# Reading the interface between a minibinder and a LuxR-type protein

Our target is an HTH luxR-type domain-containing protein from Streptomyces, or possibly one domain of it: MTTTTAPTTPLTPGEKRIAEHLIRGLAPAEIAARAHLAPSTVKAYLRSLRTKLHCPRAALHILVHAILSSGQVTLQAIHPAPAFSVDEIRLLRALAEHQHWIDVAKAARIAPRDVKTHIEALVARAGANDILRLVVLGHAWQLLGPAQAQADTSGAGR

Our starting binder has 66 residues and three helices: SPPEDLERQYDLRRRFIMLYRRLFLAAARAANGGSPDGGNDDEEAFDQLMMDDAGDNFVDALVAAA

Structure prediction before any mutation:
């Protein structure tokens, strides 16, 4: 069996600082103000992060998922996780992996007309106010994570 | 509906959403001077549009016409 994993280029300290602000929920304009950076400088950092993590033009929640999955930024675990159903975990993972709602619907096995309602319900059940916060919480609950953690969850010895 | 019909609906909707996205981003780029580095704000705006009813209704109409 052939497994292919793209190597992850190390993040610079500046890129890690931008990533930490994203994980805290700061929008790029807020990051620029907080870090005393020009908005174009923050955009350059975000472009570099997307390039290094192999997700060009990714929405911020997809980028945050890639950052946290790389293990290059520390996120403190939160316990206990809510008791999500298998279907809710499938939707959570689909949201972290797919930018467009139609791809989320397919991966989560939800009819296209129902997916937006299911997304809103999951966000609310997580106590989040948006999908980016939901993805961060998913990592903190260890329901999302690096490939090594997901492999352990999938079963012994995979 | 048969499973093939559901798969066709995913595929058609995806094709029309990606076409709409391309047109949206081209129009936004033309309005804002065309910087590639500025495009991620426009992509976030598109994602939000597709989460509300206006974007969904347009895609539904395209799928129904196909």
């Amino acid at each position: 069996m052939t497994t292919t994993t793209a190597p992850t280029t190390p993040l610079t300290p500046g890129e890690k600082r931008i990533a930490e602000h994203l994980i805290r929920g700061l929008a790029p304009a807020e990051i620029a103000a907080r870090a005393h950076l020009a908005p174009s400088t923050v955009k350059a950092y975000l472009r570099s992060l997307r390039t290094k993590l192999h997700c060009p033009r990714a929405a911020l929640h997809i980028l945050v998922h890639a950052i946290l999955s790389s293990g290059q930024v520390t996120l403190q675990a939160i316990h206990p996780a809510p008791a999500f159903s298998v279907d809710e975990i499938r939707l959570l993972r689909a949201l972290a992996e797919h930018q467009h709602w139609i791809d989320v619907a397919k991966a989560a096995r939800i009819a296209p007309r129902d997916v937006k309602t299911h997304i809103e319900a999951l966000v609310a059940r997580a106590g989040a106010n948006d999908i980016l916060r939901l993805v961060v919480l998913g990592h903190a609950w260890q329901l999302l994570g690096p490939a090594q953690a997901q492999a352990d969850t999938s079963g012994a010895g995979r | 509906s048969p499973p093939e019909d559901l798969e066709r609906q995913y595929d058609l909707r995806r094709r029309f959403i990606m076409l709409y996205r391309r047109l949206f981003l081209a129009a936004a780029r033309a309005a804002n001077g065309g910087s590639p580095d500025g495009g991620n704000d426009d992509e976030e705006a598109f994602d939000q549009l597709m989460m509300d009813d206006a974007g969904d209704n347009f895609v539904d109409a395209l799928v129904a016409a196909a």

Let's get to know the site. On the target, Trp101, Ile102 and Pro112 offer nonpolar surface, with Gln99, His100 and Asp103 nearby. Around them lie positively charged target residues, including Arg50, Arg57, Lys106 and Lys116. Every structure and binding outcome here comes from computation rather than measurement.

We make each variant from the running best, and every swap is in the binder.

## 1. p.Ile17Arg and p.Arg21Pro

We begin in helix 1, where Ile17 rests against target Trp101 and Ile102, and Arg21 sits near the like-charged target Arg57. As for these swaps, the binder is predicted to end up binding worse. No reliable pose emerges. Charging a nonpolar contact could be responsible, and so could putting proline in a helix.

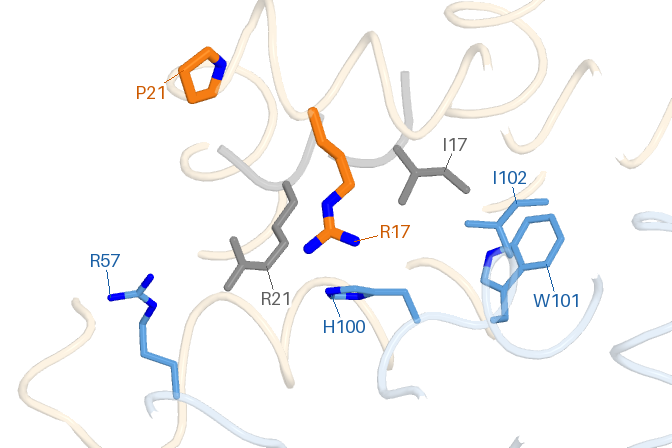
Here p.Ile17Arg and p.Arg21Pro are overlaid on the earlier pose, with old side chains gray, new ones orange, and target Arg57, Trp101 and Ile102 blue. These views use one predicted model apiece and draw its polar contacts as dashes; only those that persist from model to model count as bonds in the text.

## 2. p.Tyr10Arg and p.Arg13Phe

Also in helix 1, Tyr10 touches target Ala105, Lys106 and Pro112 and hydrogen-bonds to the backbone of target Ile110. Arg13 meets target Ile102 and Pro112. If we made both swaps, binding would probably be compromised. The placement is uncertain, though losing the well-connected tyrosine is a plausible cause.

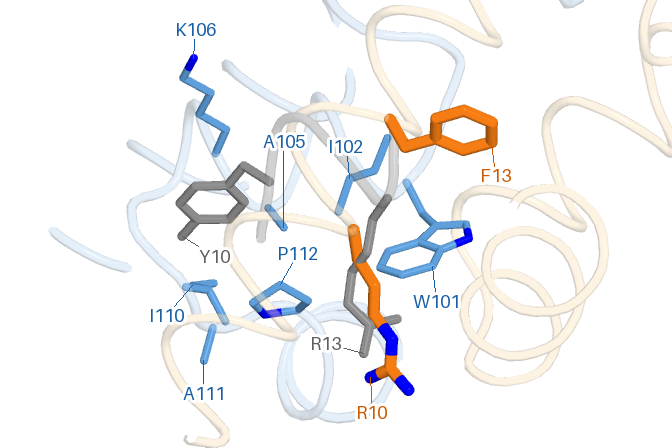
We overlay p.Tyr10Arg and p.Arg13Phe on the earlier pose, beside target Ile102, Lys106 and Pro112.

## 3. p.Asp56Phe

Over in helix 3, Asp56 forms a salt bridge with target Lys116. What happens to predicted binding with phenylalanine is that it goes up, giving us a new running best. The ring lies against target Trp101, and that aromatic packing seems worth more than the salt bridge, even though binder Arg13 now approaches the like-charged target Arg113.

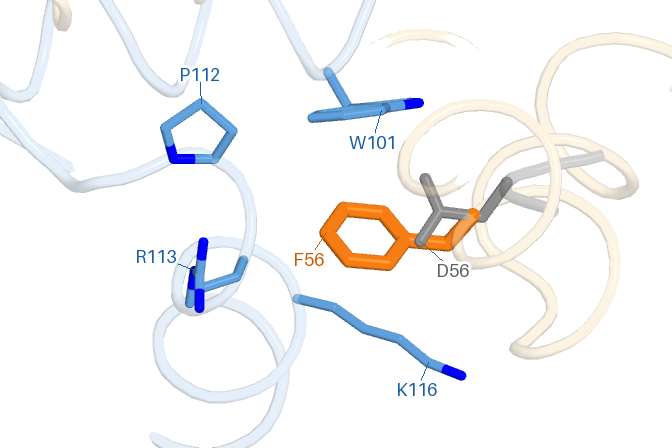
Here is p.Asp56Phe with target Trp101, Pro112, Arg113 and Lys116.

## 4. p.Asp60Leu

One turn along, Asp60 has no lasting contact with the target. As for leucine here, the binder ends up binding far worse in the prediction. There is no trustworthy pose, and the contacts don't explain the loss.

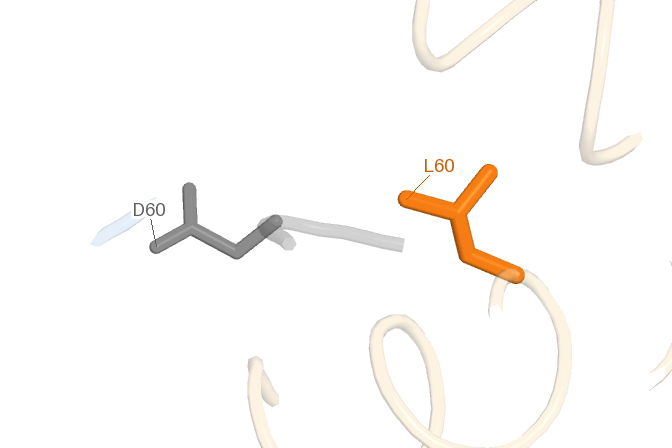
We overlay p.Asp60Leu on the earlier pose, with no target residue close enough to draw.

## 5. p.Asn40Asp and p.Asp47Val

In helix 2, Asn40 grazes target Arg50, Arg57 and Ala58, while Asp47 hydrogen-bonds to target Gln99. If we made these swaps, binding would probably be badly compromised. We cannot place this variant with confidence. Perhaps the binder, as it stands, depends on that hydrogen bond.

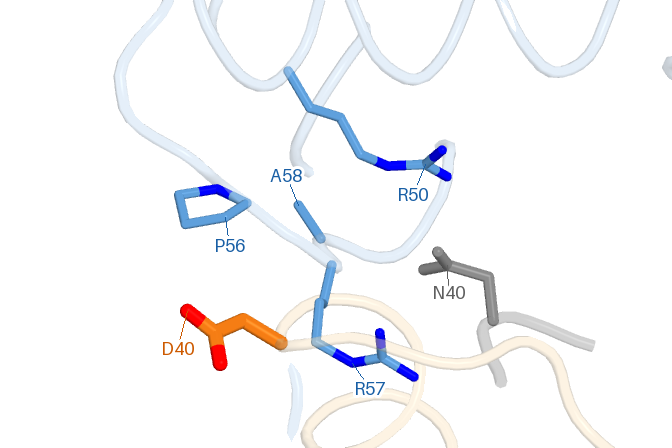
We overlay p.Asn40Asp on the earlier pose, near target Arg50, Arg57 and Ala58.

## 6. p.Arg21Phe and p.Glu43Val

Arg21 now brushes target His100, and Glu43 in helix 2 makes a salt bridge with target Arg57. What happens to computed binding with this pair is that it drops sharply. The pose is unresolved, but removing an acid from beside a target arginine may contribute.

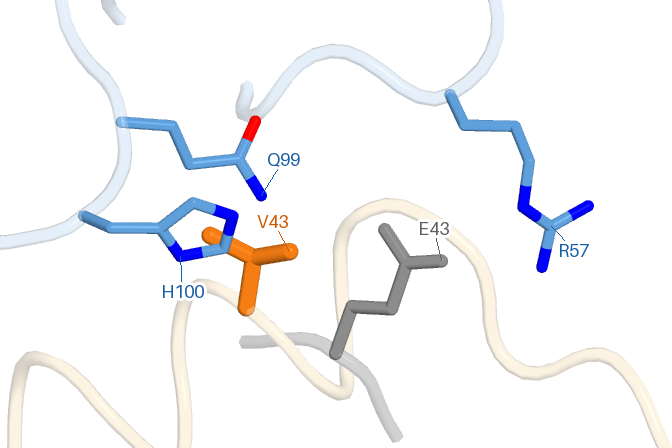
We overlay p.Glu43Val on the earlier pose, beside target Arg57, Gln99 and His100.

## 7. p.Arg13Ala

Arg13 leans on target Ile102 and Pro112, close to the positive charge of target Arg113. As for trimming it to alanine, the binder is expected to end up binding worse.

Ala13 still touches target Ile102, but the pose shifts. Binder Gln9 reaches target Pro112 and binder Val59 reaches target Trp101. Meanwhile, binder Arg14 loses its packing against target Ile102 and Asp103, and binder Met18 leaves target His100. Those losses apparently outweigh the gains.

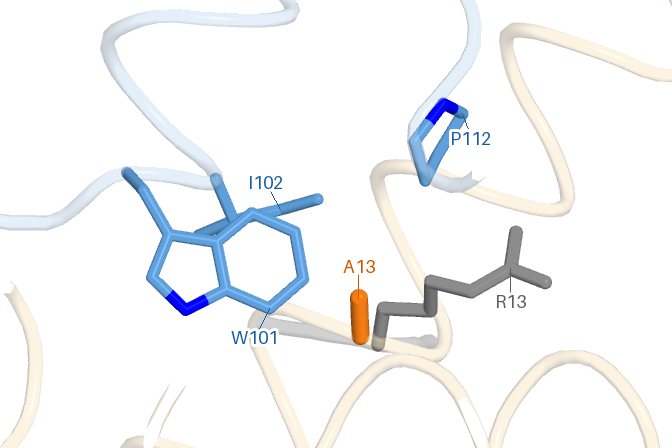
Here is p.Arg13Ala with target Trp101, Ile102 and Pro112.

## 8. p.Asp47Met and p.Asp60Leu

Recall that Asp47 hydrogen-bonds to target Gln99, while Asp60 has no regular partner. If both became nonpolar, binding would probably suffer greatly. No dependable pose appears, so we can only suspect the lost hydrogen bond or the reduced negative charge near a positive site.

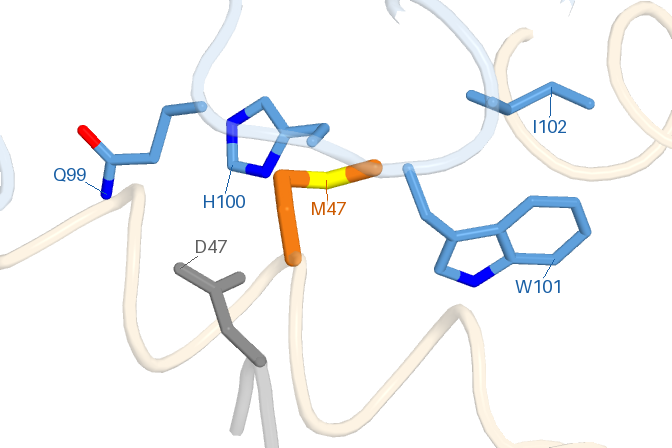
We overlay p.Asp47Met on the earlier pose, near target Gln99, His100 and Trp101.

## 9. p.Glu7His and p.Met50Phe

Glu7 in helix 1 pairs with target Lys106, and Met50 in helix 2 lightly touches target Trp101. What happens to modelled binding here is that it falls steeply. The new contacts are uncertain. Giving up a salt bridge could hurt, as could a rigid ring in place of flexible methionine.

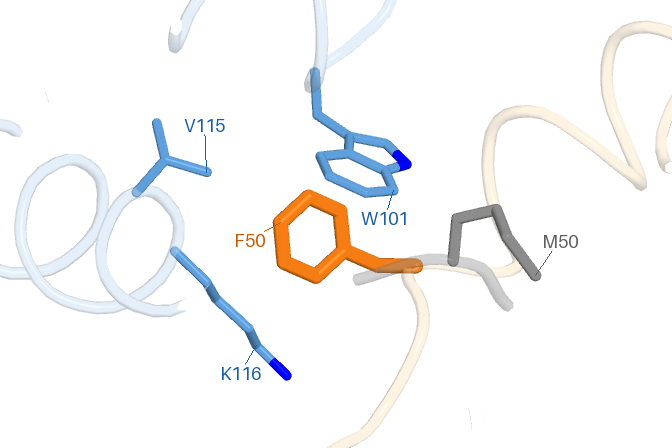
Here is p.Met50Phe with target Trp101, Val115 and Lys116.

## 10. p.Tyr10Asn and p.Glu44Leu

Tyr10 lies across target Ala105, Lys106 and Pro112, whereas Glu44 in helix 2 only skims target Leu60. As for these swaps, the binder ends up with far worse predicted binding. It finds no convincing placement, possibly because asparagine is too small to cover the tyrosine's patch.

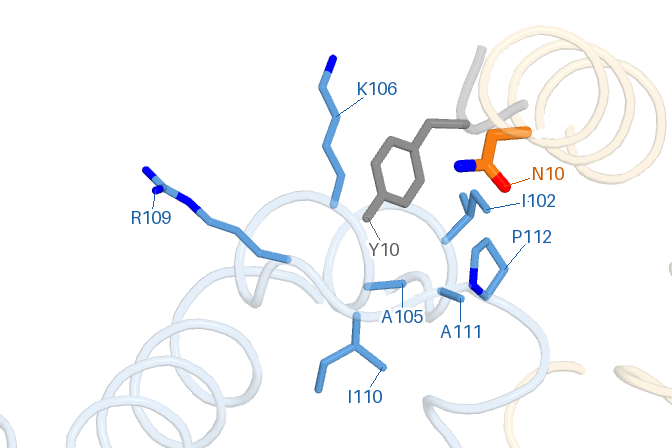
We see p.Tyr10Asn among target Ala105, Lys106, Ile110 and Pro112.

## 11. p.Arg13Leu and p.Met50Leu

Arg13 contacts target Ile102 and Pro112, and Met50 just reaches target Trp101. If both became leucine, binding would probably be compromised. Removing the like charge near target Arg113 appears insufficient, but without a reliable pose we cannot say why.

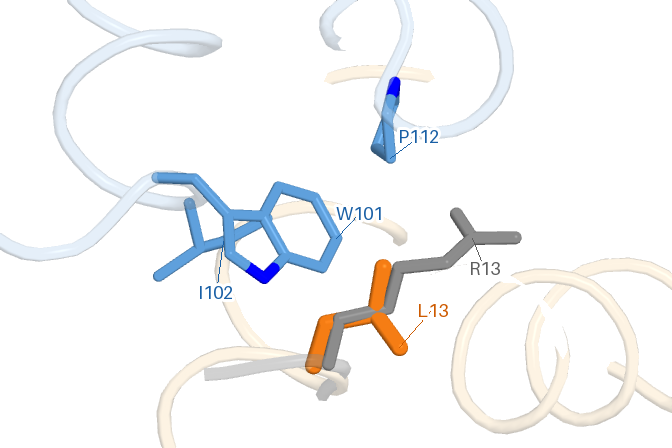
Here is p.Arg13Leu with target Trp101, Ile102 and Pro112.

## 12. p.Arg13Ala and p.Asp60Leu

Arg13 still sits on target Ile102 and Pro112, and Asp60 still lacks a steady partner. What happens to predicted binding with both swaps is that it goes up greatly, and this becomes the running best.

Leu60 settles against target Pro112 and Arg113, while Ala13 keeps target Ile102. Binder Gln9 and Val59 gain target Pro112 and Trp101 respectively, although binder Arg14 loses its packing with target Asp103. Notice that each swap alone ranks lower. One reading is that shortening residue 13 clears room around target Pro112, which the leucine then uses.

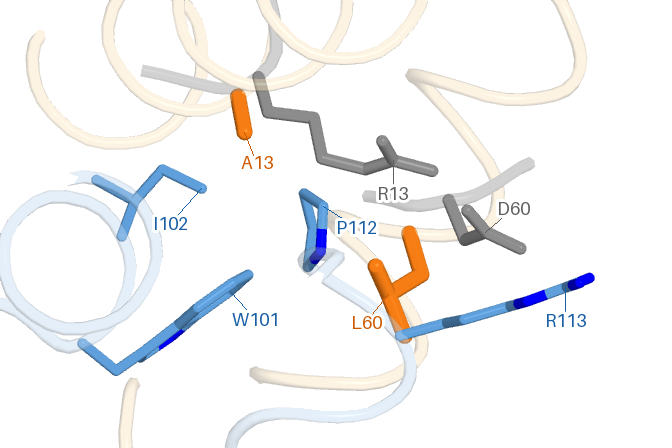
We see p.Arg13Ala and p.Asp60Leu with target Trp101, Ile102, Pro112 and Arg113.

## 13. p.Asp52Glu

Asp52, in a loop, makes glancing contact with target Lys116. As for glutamate, the binder is predicted to end up binding about as well as before, so we keep aspartate. Binder Arg14 regains packing with target Asp103, but the charge and the marginal contact at position 52 persist, which probably explains the tie.

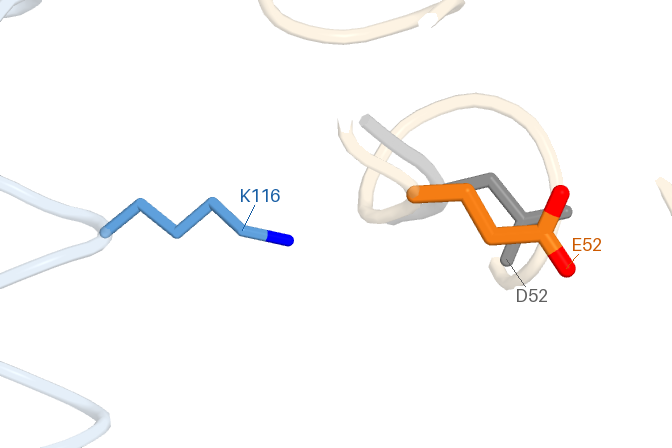
Here is p.Asp52Glu beside target Lys116.

## 14. p.Arg14Asn

Arg14 in helix 1 rests on target Ile102 and forms a salt bridge with target Asp103. If we made this swap, binding would probably be severely compromised. Asparagine keeps the packing but loses the bridge, suggesting that the charge pair matters. The effects also reach helix 2, where Glu43 stops packing against target Arg57 and Asp47 lets go of target Gln99.

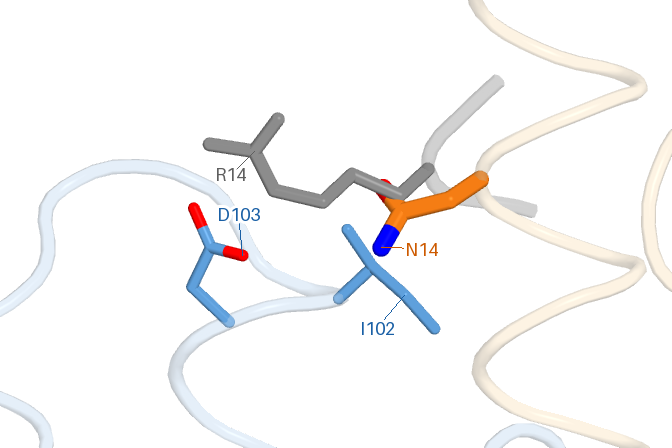
We see p.Arg14Asn with target Ile102 and Asp103.

## 15. p.Arg21His and p.Met50Tyr

Arg21 lies near target Arg57, and Met50 has a backbone hydrogen bond with target Trp101. What happens to computed binding with this pair is that it goes far down.

His21 has no steady contact, while Tyr50 keeps the hydrogen bond and adds packing against target His100 and Trp101. Elsewhere, binder Asp41 loses a salt bridge to target Lys43, binder Asp47 its packing with target Gln99, and binder Met51 a backbone hydrogen bond with target Lys116. The larger ring may unsettle its neighbours, though we cannot separate the swaps.

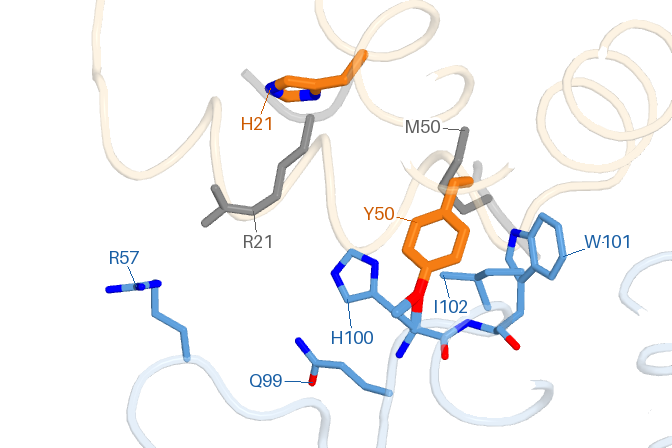
Here are p.Met50Tyr and p.Arg21His with target Arg57, His100 and Trp101.

## 16. p.Tyr10Glu and p.Met50Val

Tyr10 holds its patch beside target Lys106, and Met50 its backbone bond with target Trp101. As for these swaps, the binder is expected to end up binding far worse. No clear pose results. Glutamate probably cannot replace the ring's packing, and valine tends to suit helices less well than methionine.

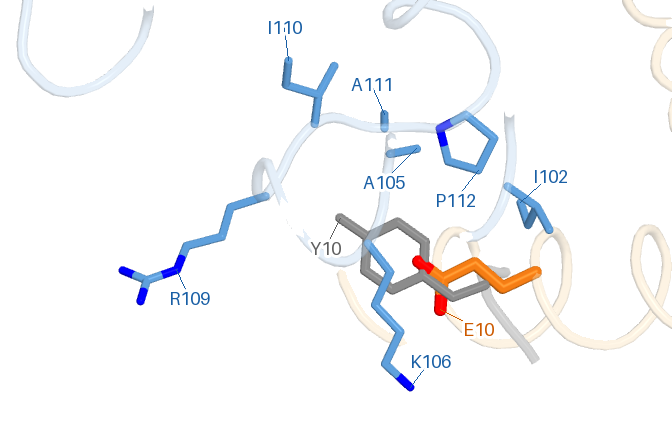
We see p.Tyr10Glu among target Ala105, Lys106, Ile110 and Pro112.

## 17. p.Asn40Asp and p.Asp47Val

In the present running best, Asn40 grazes target Arg50 and Arg57, and Asp47 both touches and hydrogen-bonds to target Gln99. If we made these swaps now, binding would probably be greatly improved, so we carry both forward.

Asp40 forms salt bridges with target Arg47 and Arg50, and Val47 retains packing with target Gln99. Binder Glu43 picks up a hydrogen bond to that glutamine, while binder Glu44 and Arg14 gain packing with target Ala59 and Asp103 respectively. The same pair fares badly in variant 5, so the intervening swaps at positions 13 and 60 may seat the binder where it can benefit.

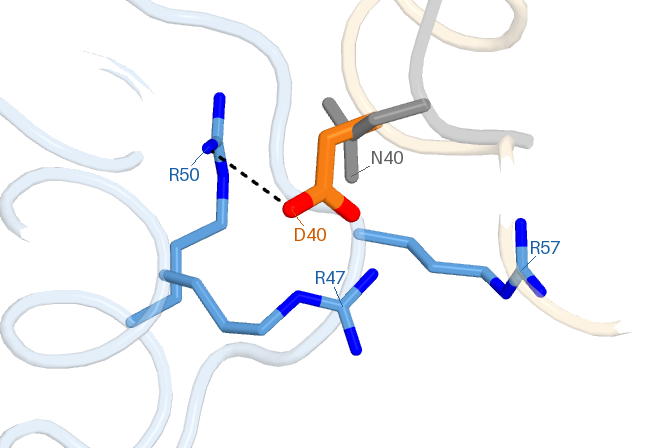
Here is p.Asn40Asp with target Arg47, Arg50 and Arg57.

## 18. p.Ile17Tyr and p.Leu60Tyr

Ile17 meets target Trp101 and Ile102, and binder Leu60 meets target Pro112 and Arg113. What happens to predicted binding with two tyrosines is that it goes down.

Tyr17 adds packing and a hydrogen bond with target His100, and binder Val47 and Asp53 also gain contacts. However, binder Phe46 loses target His100, and Tyr60 loses target Pro112. The bulkier rings may disturb packing that matters more than what they add.

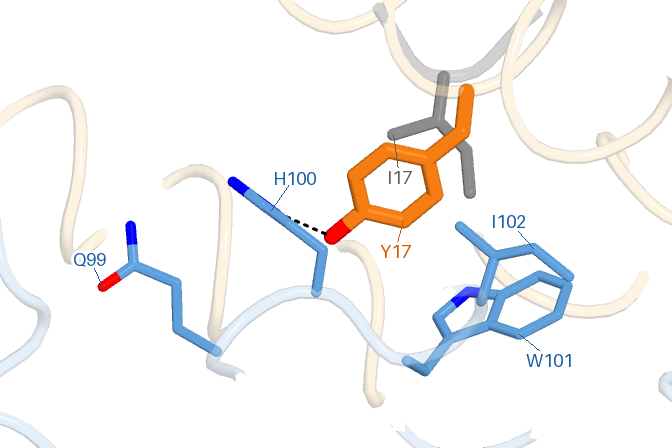
We see p.Ile17Tyr with target Gln99, His100, Trp101 and Ile102.

## What this target wants

Our overall best is variant 17, which carries p.Arg13Ala, p.Asn40Asp, p.Asp47Val, p.Asp56Phe and p.Asp60Leu. It has a confidently modelled interface and is predicted to bind far better than the start.

Here is its sequence: SPPEDLERQYDLARRFIMLYRRLFLAAARAANGGSPDGGDDDEEAFVQLMMDDAGFNFVLALVAAA

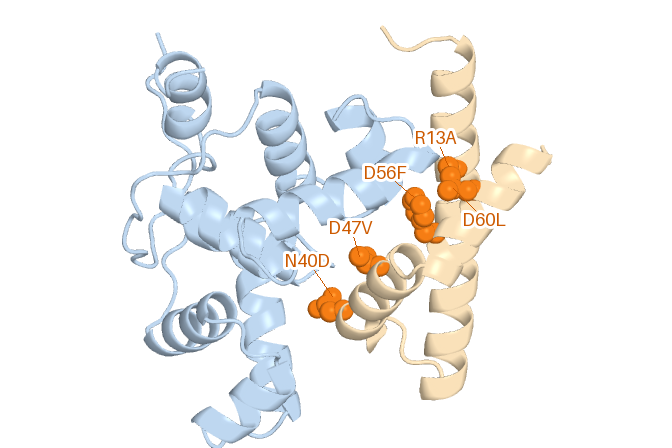
The whole complex shows the target in pale blue and the binder in pale orange, with side chains that differ from the start as orange spheres.

So what should you take away? The predictions favor nonpolar packing around target Trp101, Ile102 and Pro112. On the binder, that means an aromatic Phe56, and a small Ala13 together with an aliphatic Leu60. They also favor keeping binder Tyr10, Ile17 and Met50, although we only see those changed alongside other swaps.

Around that core, the predictions favor complementary charges. Binder Arg14 pairs with target Asp103, and the binder's acidic Asp40 and Asp41 face target Arg47, Arg50 and Lys43. Asp40 arrives together with binder Val47, and that pair helps only once Ala13 and Leu60 are in place.

The predictions argue against removing the arginine at binder position 14 or making just one of the swaps at 13 and 60. More tentatively, they disfavor proline in helix 1 and bulky rings at 17, 50 and 60. Above all, judge each swap in the design that will carry it, because its predicted effect can reverse when other positions change.